# Antibody mutations against a winged helix-turn-helix protein

The target is a winged helix-turn-helix domain-containing protein from Pseudomonadota.

Target sequence: MSEIIGTNAGTIWRYLDKHGPTTVAKLIRETGVDEKTIQRSIGWLAQEDKVTIELVNRAETIALK

Starting antibody Fv, with heavy (HC) and light (LC) chains each numbered sequentially: VH: QVQLQQSGAELVRAGSSVKMSCKASGYNSDDYIMNWVKQRPGQGLEWIGYINPKNGQASYNEKFKGKTTLTVDRSSSTAYMQLRSLTSEDAAVYFCAREDLLLLAEIDEKEISWGQGTTLTVSS VL: DIQMTQTTSSLSASLGDRVTISCRASQDILRFLNWYQQKPDGTVKLLIYYTSSLQSGVPSRFSGSGSGTDYSLTISNLEHEDIATYFCQQDLGDPWTFGGGTKLEIK

Predicted structure:
């Protein structure tokens, strides 16, 4: 469980580094990972103070700090 | 390059259901999602939803919830879309569009392969 | 839902011309903008993703640009095979939404 969350957190970080801010919906598509795991991996990154999470036009948007 | 072959044209009576298929050939992995798109004659494109074959989860455009069911058979690399309670508004060409996923450090490639489309005609 | 608008529904040009097709989003789509070509026989293929990245096998005479809400597709040195309808599409959010299309004719 935590290995999958950590691995996906790394993948999300690299995606954001390359493409800039994006939505949770886009991350689910691009990773093929279920929403629950994606959200947990975003939580991992937020706990490490590596991302911002904001609602932009009613879409949960994730960006690197 | 993945090639997608969709099932043949359908002529179906209003009120009934239809199930169409989209079969992948060529390079084939489980790392994709399958989108479905509707095109009415002389009109633009509407996204119906997608299905992820690894977990069987589907995500639907609200306009198509209750109208459509998306499924996949991983062993035959075939995705299916069922439309129910057909009306004249359902007459369209339906495309499958496969997004291949890249879980790499460099996510710089995107591949979306489209099937040839399945024409649905609805008779009264 | 994010609305995508292509105000030019059809465009006529000559072989060898350079044409630009515009697309506008109802909100910032963070450059998550794709372009598709639909040939007269109905077949669809991806040309450009993420505003400006060419899909493998697409000629370099196709290019894309834009940011925020305003995007464009440019086709240089038009060829007869470019007769098609071109659609923009955002994939920042679900649902995918498409522009109404721009039909390109060669006179």
């Amino acid at each position: 469980m935590s290995e999958i969350i950590g691995t996906n957190a790394g993948t999300i970080w690299r995606y954001l580094d390359k493409h800039g801010p994006t939505t949770v919906a886009k991350l689910i598509r691009e990773t093929g990972v279920d929403e629950k795991t994606i959200q947990r991996s975003i939580g991992w990154l937020a706990q490490e103070d590596k991302v911002t999470i904001e609602l932009v036009n009613r879409a949960e948007t994730i960006a690197l700090k | 390059q993945v090639q997608l072959q969709q099932s043949g044209a359908e002529l179906v009576r209003a009120g009934s259901s239809v199930k169409m298929s989209c079969k992948a050939s060529g390079y084939n992995s489980d790392d994709y999602i399958m989108n479905w798109v509707k095109q009415r004659p002389g009109q633009g494109l509407e996204w119906i939803g997608y299905i992820n074959p690894k977990n069987g989860q589907a995500s639907y455009n609200e306009k198509f919830k209750g109208k459509t069911t998306l499924t996949v058979d991983r062993s035959s690399s075939t995705a299916y879309m069922q439309l129910r309670s057909l009306t004249s508004e359902d007459a369209a060409v339906y495309f499958c569009a496969r997004e291949d996923l890249l879980l790499l450090a460099e996510i710089d490639e995107k591949e979306i392969s489209w099937g040839q489309g399945t024409t649905l005609t609805v008779s009264s | 839902d994010i609305q995508m608008t292509q105000t030019t529904s059809s465009l006529s040009a000559s072989l060898g011309d350079r044409v630009t097709i515009s697309c506008r989003a109802s909100q910032d789509i963070l450059r998550f903008l794709n372009w598709y070509q639909q040939k007269p026989d109905g077949t669809v293929k991806l040309l450009i993703y993420y505003t400006s990245s060419l899909q493998s096998g697409v000629p370099s005479r196709f290019s894309g640009s834009g940011s925020g809400t305003d995007y464009s597709l440019t086709i240089s040195n038009l060829e007869h095979e470019d007769i098609a309808t071109y659609f923009c599409q955002q994939d920042l959010g679900d649902p995918w939404t498409f522009g109404g299309g721009t039909k390109l004719e060669i006179k």

Every structure and effect described here is a prediction, and none rests on a binding measurement.

## The light-chain loops

Trial 1 introduces LC p.Leu30Tyr and LC p.Asp94Tyr into the template, the best design so far, which at this point is the starting antibody. LC Leu30 packs against target Pro21, and LC Asp94 forms a salt bridge with target Arg29. The pair is predicted to be strongly deleterious and is discarded. The complex can no longer be modelled with confidence, so the new contacts are unknown. Added bulk or the lost negative charge could be responsible.

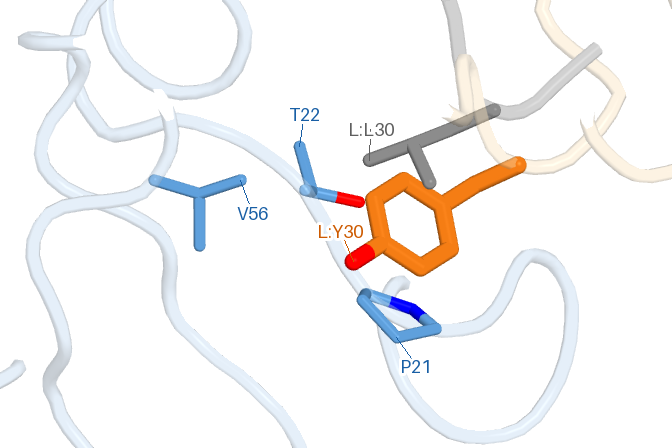
LC p.Leu30Tyr is shown with target Pro21, Thr22 and Val56, with the old side chain in gray, the new one in orange and target residues in blue. The close-ups each come from a single predicted structure, whose polar contacts are dashed; the text counts only contacts that most of the models share.

Trial 2 combines LC p.Tyr50His with LC p.Leu92Phe. LC Tyr50 lies against target His19 and hydrogen-bonds to its backbone, while LC Leu92 meets target Thr23 through packing and a backbone hydrogen bond. The prediction is deleterious, and the template stands. Both replacements keep those contacts, and LC Phe92 also reaches target Ala59. However, LC Leu30 shifts from target Pro21 to Val56, and LC Phe32 leaves target Tyr15. Either mutation may be disturbing the fit of its neighbours.

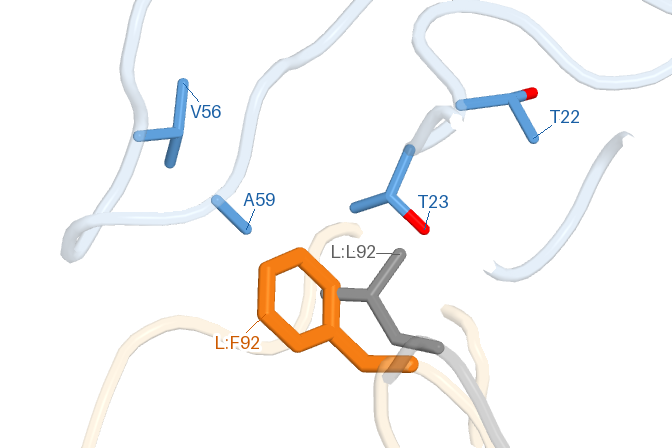
LC p.Leu92Phe is shown with target Thr22, Thr23, Val56 and Ala59.

Trial 3 tests LC p.Phe32Met, replacing a ring that rests on target Tyr15, Thr22 and Lys26. This mutation is predicted to be neutral and is not kept. Methionine touches the same residues, although HC Leu101 loses contact with target Glu30. A long, flexible hydrophobic side chain can apparently stand in for the ring in this template.

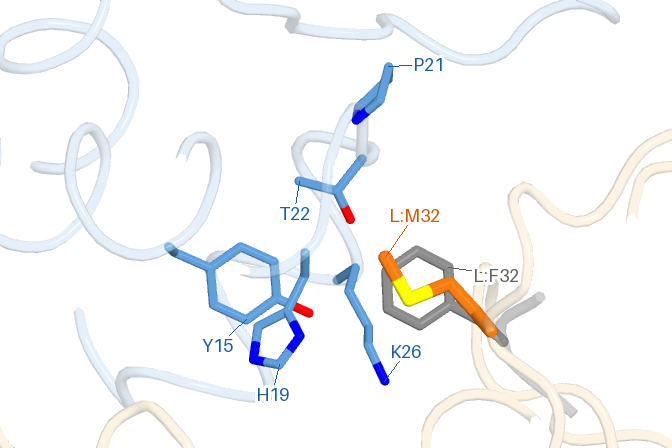
LC p.Phe32Met is shown with target Tyr15, His19, Pro21, Thr22 and Lys26.

## Around target Arg29 and Thr23

In trial 4, HC p.Ile33Leu alters a CDR-H1 residue that packs against target Arg29. The change is predicted to be beneficial and enters the template. Leucine packs against the same arginine, so the contacts alone do not explain the gain. Branching one carbon farther from the backbone may let it fit more comfortably.

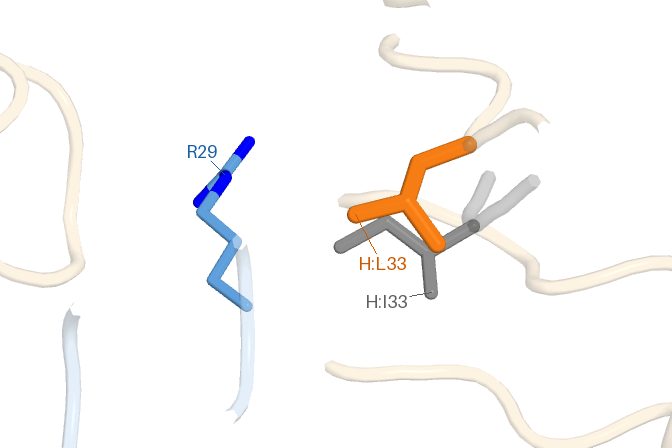
HC p.Ile33Leu is shown with target Arg29.

Trial 5 pairs LC p.Tyr50Phe with LC p.Leu92Thr. LC Tyr50 packs and hydrogen-bonds at target His19, and LC Leu92 leans on target Thr23. Together they are predicted to be beneficial, and both are carried forward. LC Phe50 keeps the packing without the hydrogen bond, suggesting that the hydroxyl is dispensable. LC Thr92 holds target Thr23 through a backbone hydrogen bond without the side-chain packing, and HC Glu99 gains packing against target Arg29. Neither mutation can be credited alone.

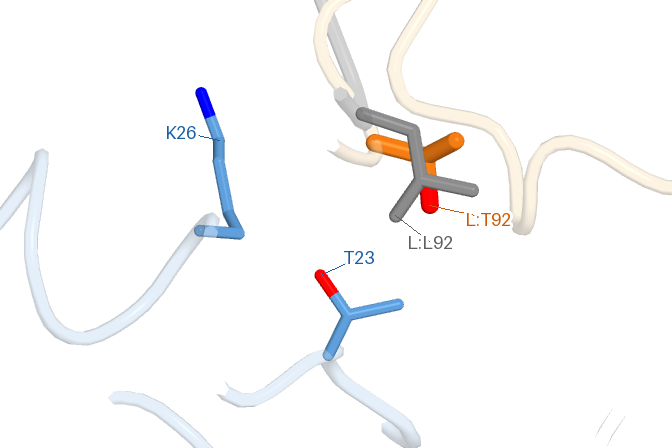
LC p.Leu92Thr is shown with target Thr23 and Lys26.

Trial 6 makes LC p.Pro95Arg in CDR-L3, where the proline has no lasting contact with the target. A beneficial effect is predicted, and the arginine joins the template. It only grazes target Arg29, but the interface rearranges. HC Leu102 gains packing on target Tyr15 and a backbone-to-backbone hydrogen bond with target Glu30, and HC Leu101 settles against target Gly32. Meanwhile, LC Asp94 loses its salt bridge, HC Glu99 its new packing, and HC Asn52 its hydrogen bond to target Gly32. The benefit is probably indirect, perhaps because removing proline lets the loops settle differently.

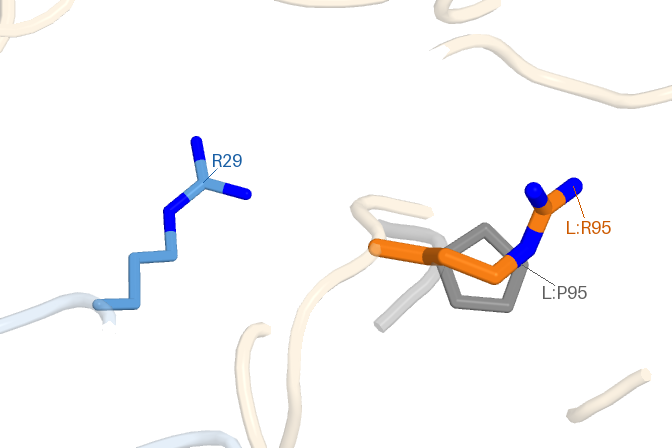
LC p.Pro95Arg is shown with target Arg29.

Trial 7, HC p.Asn35Lys, replaces a side chain that hydrogen-bonds to target Arg29. It is predicted to be strongly deleterious and is dropped. The lysine finds no steady partner on the target, LC Asp94 loses a backbone hydrogen bond to target Arg29, and some CDR-H3 packing disappears. Losing the asparagine's hydrogen bond is a likely cause, possibly compounded by placing a positive charge near the arginine.

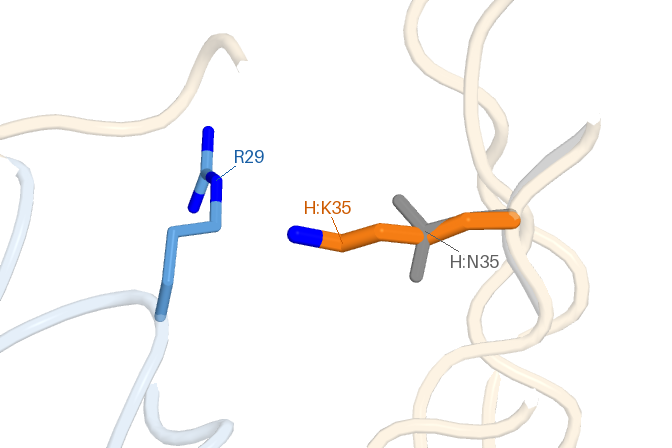
HC p.Asn35Lys is shown with target Arg29.

## CDR-H3 and its surroundings

Trial 8 introduces HC p.Leu102Phe. The leucine packs on target Tyr15, Glu30 and Thr31, and its backbone bonds to that of target Glu30. The predicted effect is neutral, so leucine stays. Phenylalanine keeps the backbone bond and reaches target Thr11 and Arg14, but gives up target Thr31, while HC Ile107 loses target Arg14. The larger ring seems merely to trade one contact for another.

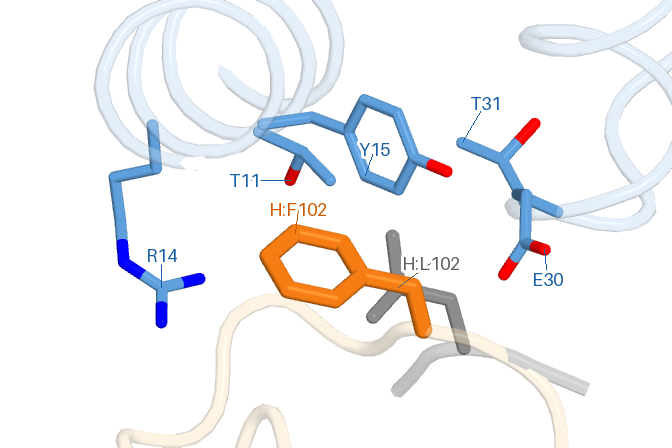
HC p.Leu102Phe is shown with target Thr11, Arg14, Tyr15, Glu30 and Thr31.

In trial 9, HC p.Tyr50Ser removes a CDR-H2 ring that packs against target Arg29. This is predicted to be neutral, leaving the template unchanged. Serine scarcely reaches the arginine, HC Leu101 leaves target Gly32, and HC Asp108 gains a backbone hydrogen bond with target Lys18. Aromatic rings often pair well with arginine, but this one appears dispensable, perhaps because other residues still surround the side chain.

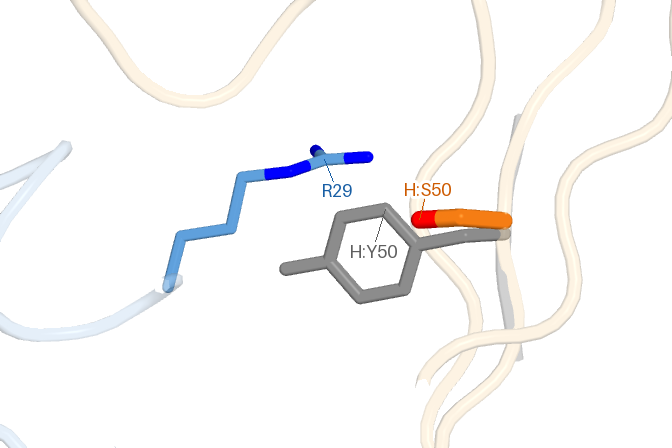
HC p.Tyr50Ser is shown with target Arg29.

Trial 10 tests HC p.Glu99Gly. The glutamate forms a salt bridge with target Arg29 while sitting near the like charge of target Glu30. The mutation is predicted to be strongly deleterious and is set aside. Glycine makes no stable target contact. The salt bridge appears to outweigh any repulsion, and glycine may also loosen the base of CDR-H3.

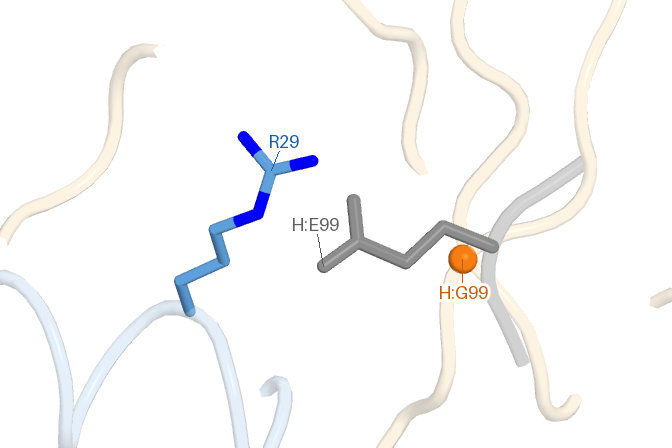
HC p.Glu99Gly is shown with target Arg29.

Trial 11 joins HC p.Leu104Ile to LC p.Phe32Leu. HC Leu104 packs on target Thr7 and Thr11, and LC Phe32 now spans target Tyr15, His19, Thr22 and Lys26. The combination is predicted to be strongly deleterious, and neither is retained. HC Ile104 loses steady contact, LC Leu32 only brushes target Thr22, and HC Leu102 slips off target Tyr15 as HC Leu103 moves onto it. Both replacements are hydrophobic, so shape and reach probably matter, though their effects cannot be separated.

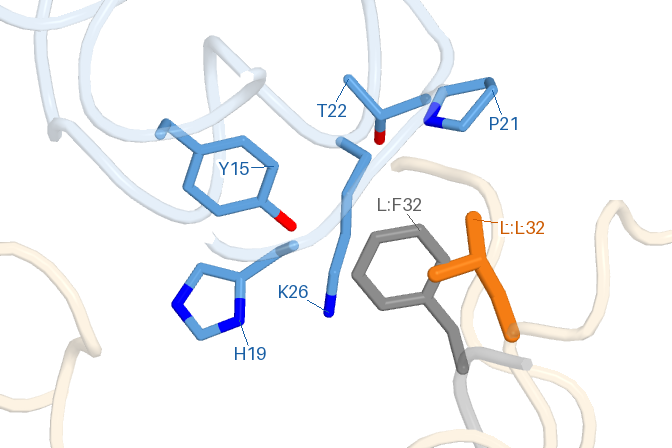
LC p.Phe32Leu is shown with target Tyr15, His19, Pro21, Thr22 and Lys26.

## Across the target's helices and loops

Trial 12 combines HC p.Asn35Ile with LC p.Phe32Met, changing the hydrogen-bond partner of target Arg29 and the ring spanning target Tyr15, His19, Thr22 and Lys26. A strongly deleterious effect is predicted, and the template is kept. HC Ile35 has no steady target contact, and LC Met32 retains only target Thr22 and Lys26. Target Arg29 gains bonds to LC Asp91 and LC Gly93, while HC Asp108 loses its salt bridge. Because methionine was tolerated alone, suspicion falls on the lost asparagine, although that earlier test used a different template.

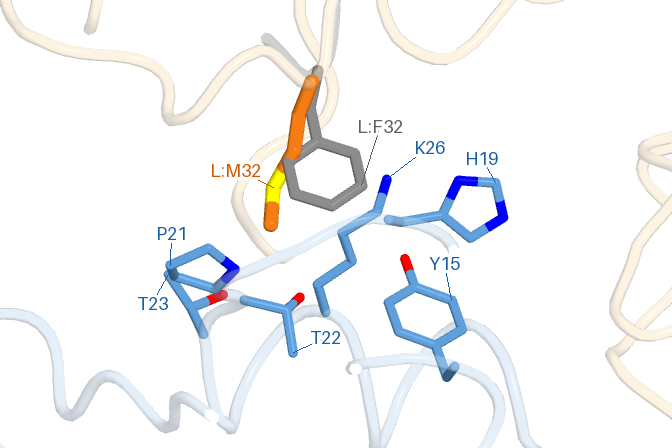
LC p.Phe32Met is shown with target Tyr15, His19, Pro21, Thr22, Thr23 and Lys26.

Trial 13, HC p.Leu102Ser, shrinks the residue that packs on target Tyr15, Glu30 and Thr31. It is predicted to be neutral and is not adopted. Serine hydrogen-bonds to target Glu30 and HC Leu103 takes over target Thr31, while other CDR-H3 packing thins. With phenylalanine also tolerated, the loop seems able to adjust to quite different side chains here.

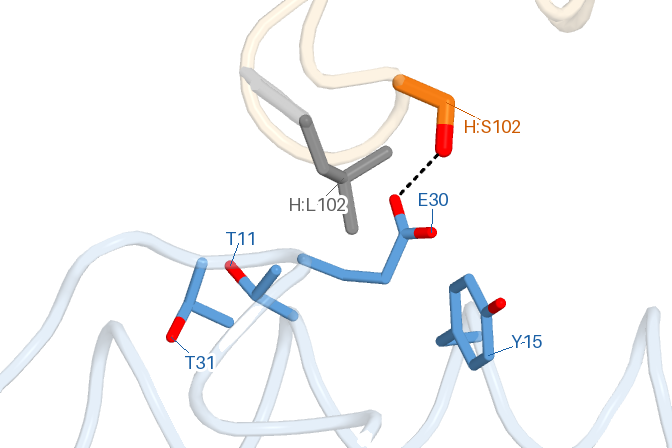
HC p.Leu102Ser is shown with target Thr11, Tyr15, Glu30 and Thr31.

Trial 14 makes LC p.Thr92Ala, at a residue whose backbone hydrogen-bonds to target Thr23. The prediction is neutral, and threonine remains. Alanine preserves the bond, with some reshuffling of CDR-H3 contacts elsewhere. A backbone interaction needs no particular side chain, which probably explains why the threonine hydroxyl can go.

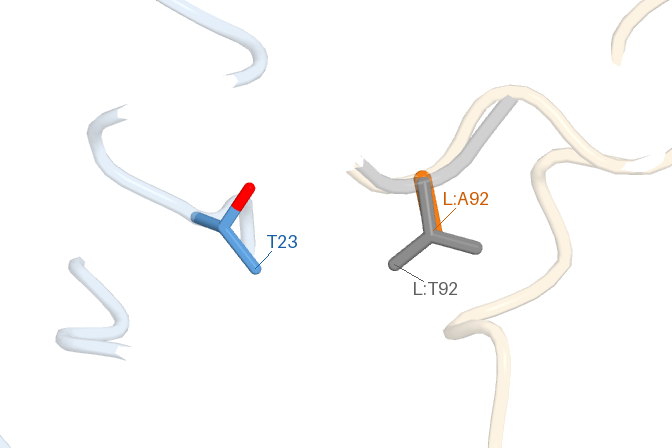
LC p.Thr92Ala is shown with target Thr23.

Trial 15 introduces LC p.Phe32Tyr and LC p.Phe50Gly. Both original rings touch target His19, and LC Phe32 also covers target Tyr15, Thr22 and Lys26. These mutations are predicted to be strongly deleterious together and are discarded. LC Tyr32 gains hydrogen bonds to target Tyr15 and Thr22, but neither position now packs on target His19. HC Leu102 also loses target Tyr15 and its backbone bond to target Glu30. Uncovering the histidine could be costly, as could accommodating the new hydroxyl.

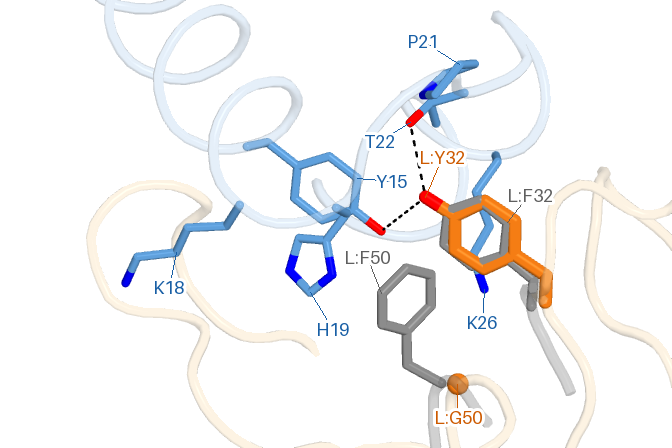
LC p.Phe32Tyr and LC p.Phe50Gly are shown with target Tyr15, Lys18, His19, Pro21, Thr22 and Lys26.

Trial 16 tests HC p.Asp108Ser, where the aspartate packs against target Lys18 and forms a salt bridge with it. The change is predicted to be neutral, so the template stands. Serine makes only glancing contact with the lysine, and HC Leu101 and HC Leu104 lose some packing. This salt bridge apparently contributes little, perhaps because water competes for both charges.

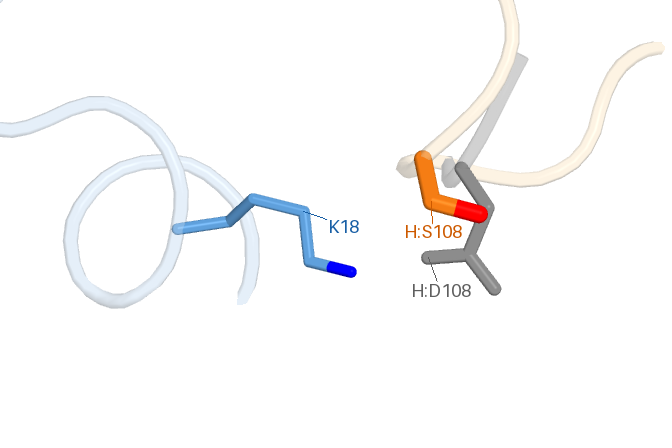
HC p.Asp108Ser is shown with target Lys18.

## The interface as a whole

The best design is the template from trial 6, carrying HC p.Ile33Leu, LC p.Tyr50Phe, LC p.Leu92Thr and LC p.Pro95Arg. Its interface is modelled with confidence, and the combined changes are predicted to be strongly beneficial relative to the start.

Final sequence: VH: QVQLQQSGAELVRAGSSVKMSCKASGYNSDDYLMNWVKQRPGQGLEWIGYINPKNGQASYNEKFKGKTTLTVDRSSSTAYMQLRSLTSEDAAVYFCAREDLLLLAEIDEKEISWGQGTTLTVSS VL: DIQMTQTTSSLSASLGDRVTISCRASQDILRFLNWYQQKPDGTVKLLIYFTSSLQSGVPSRFSGSGSGTDYSLTISNLEHEDIATYFCQQDTGDRWTFGGGTKLEIK

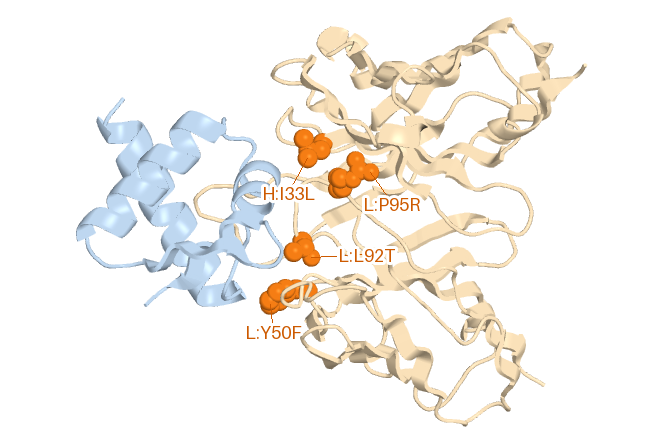
The final complex is shown with the target in pale blue, the antibody in pale orange and side chains that differ from the start as orange spheres.

The predictions favor a binder built around target Arg29, with an acidic side chain at HC 99, a hydrogen-bonding asparagine at HC 35 and leucine packing at HC 33. Arginine is preferred to proline at LC 95, probably for its effect on the surrounding loops.

Across target Tyr15, His19, Thr22 and Lys26, they favor hydrophobic cover with enough reach, supplied by phenylalanines at LC 32 and LC 50. A small residue suffices at LC 92, where the backbone bonds to target Thr23. HC 50, HC 102 and HC 108 tolerate substitution, though none of those tried brings a predicted gain.

The predictions argue against removing the HC Glu99 charge or replacing HC Asn35. On the weaker evidence of paired mutations, they also discourage stripping the ring from LC 50, shortening LC 32, reshaping HC Leu104 and adding aromatic bulk at LC 30, LC 92 or LC 94.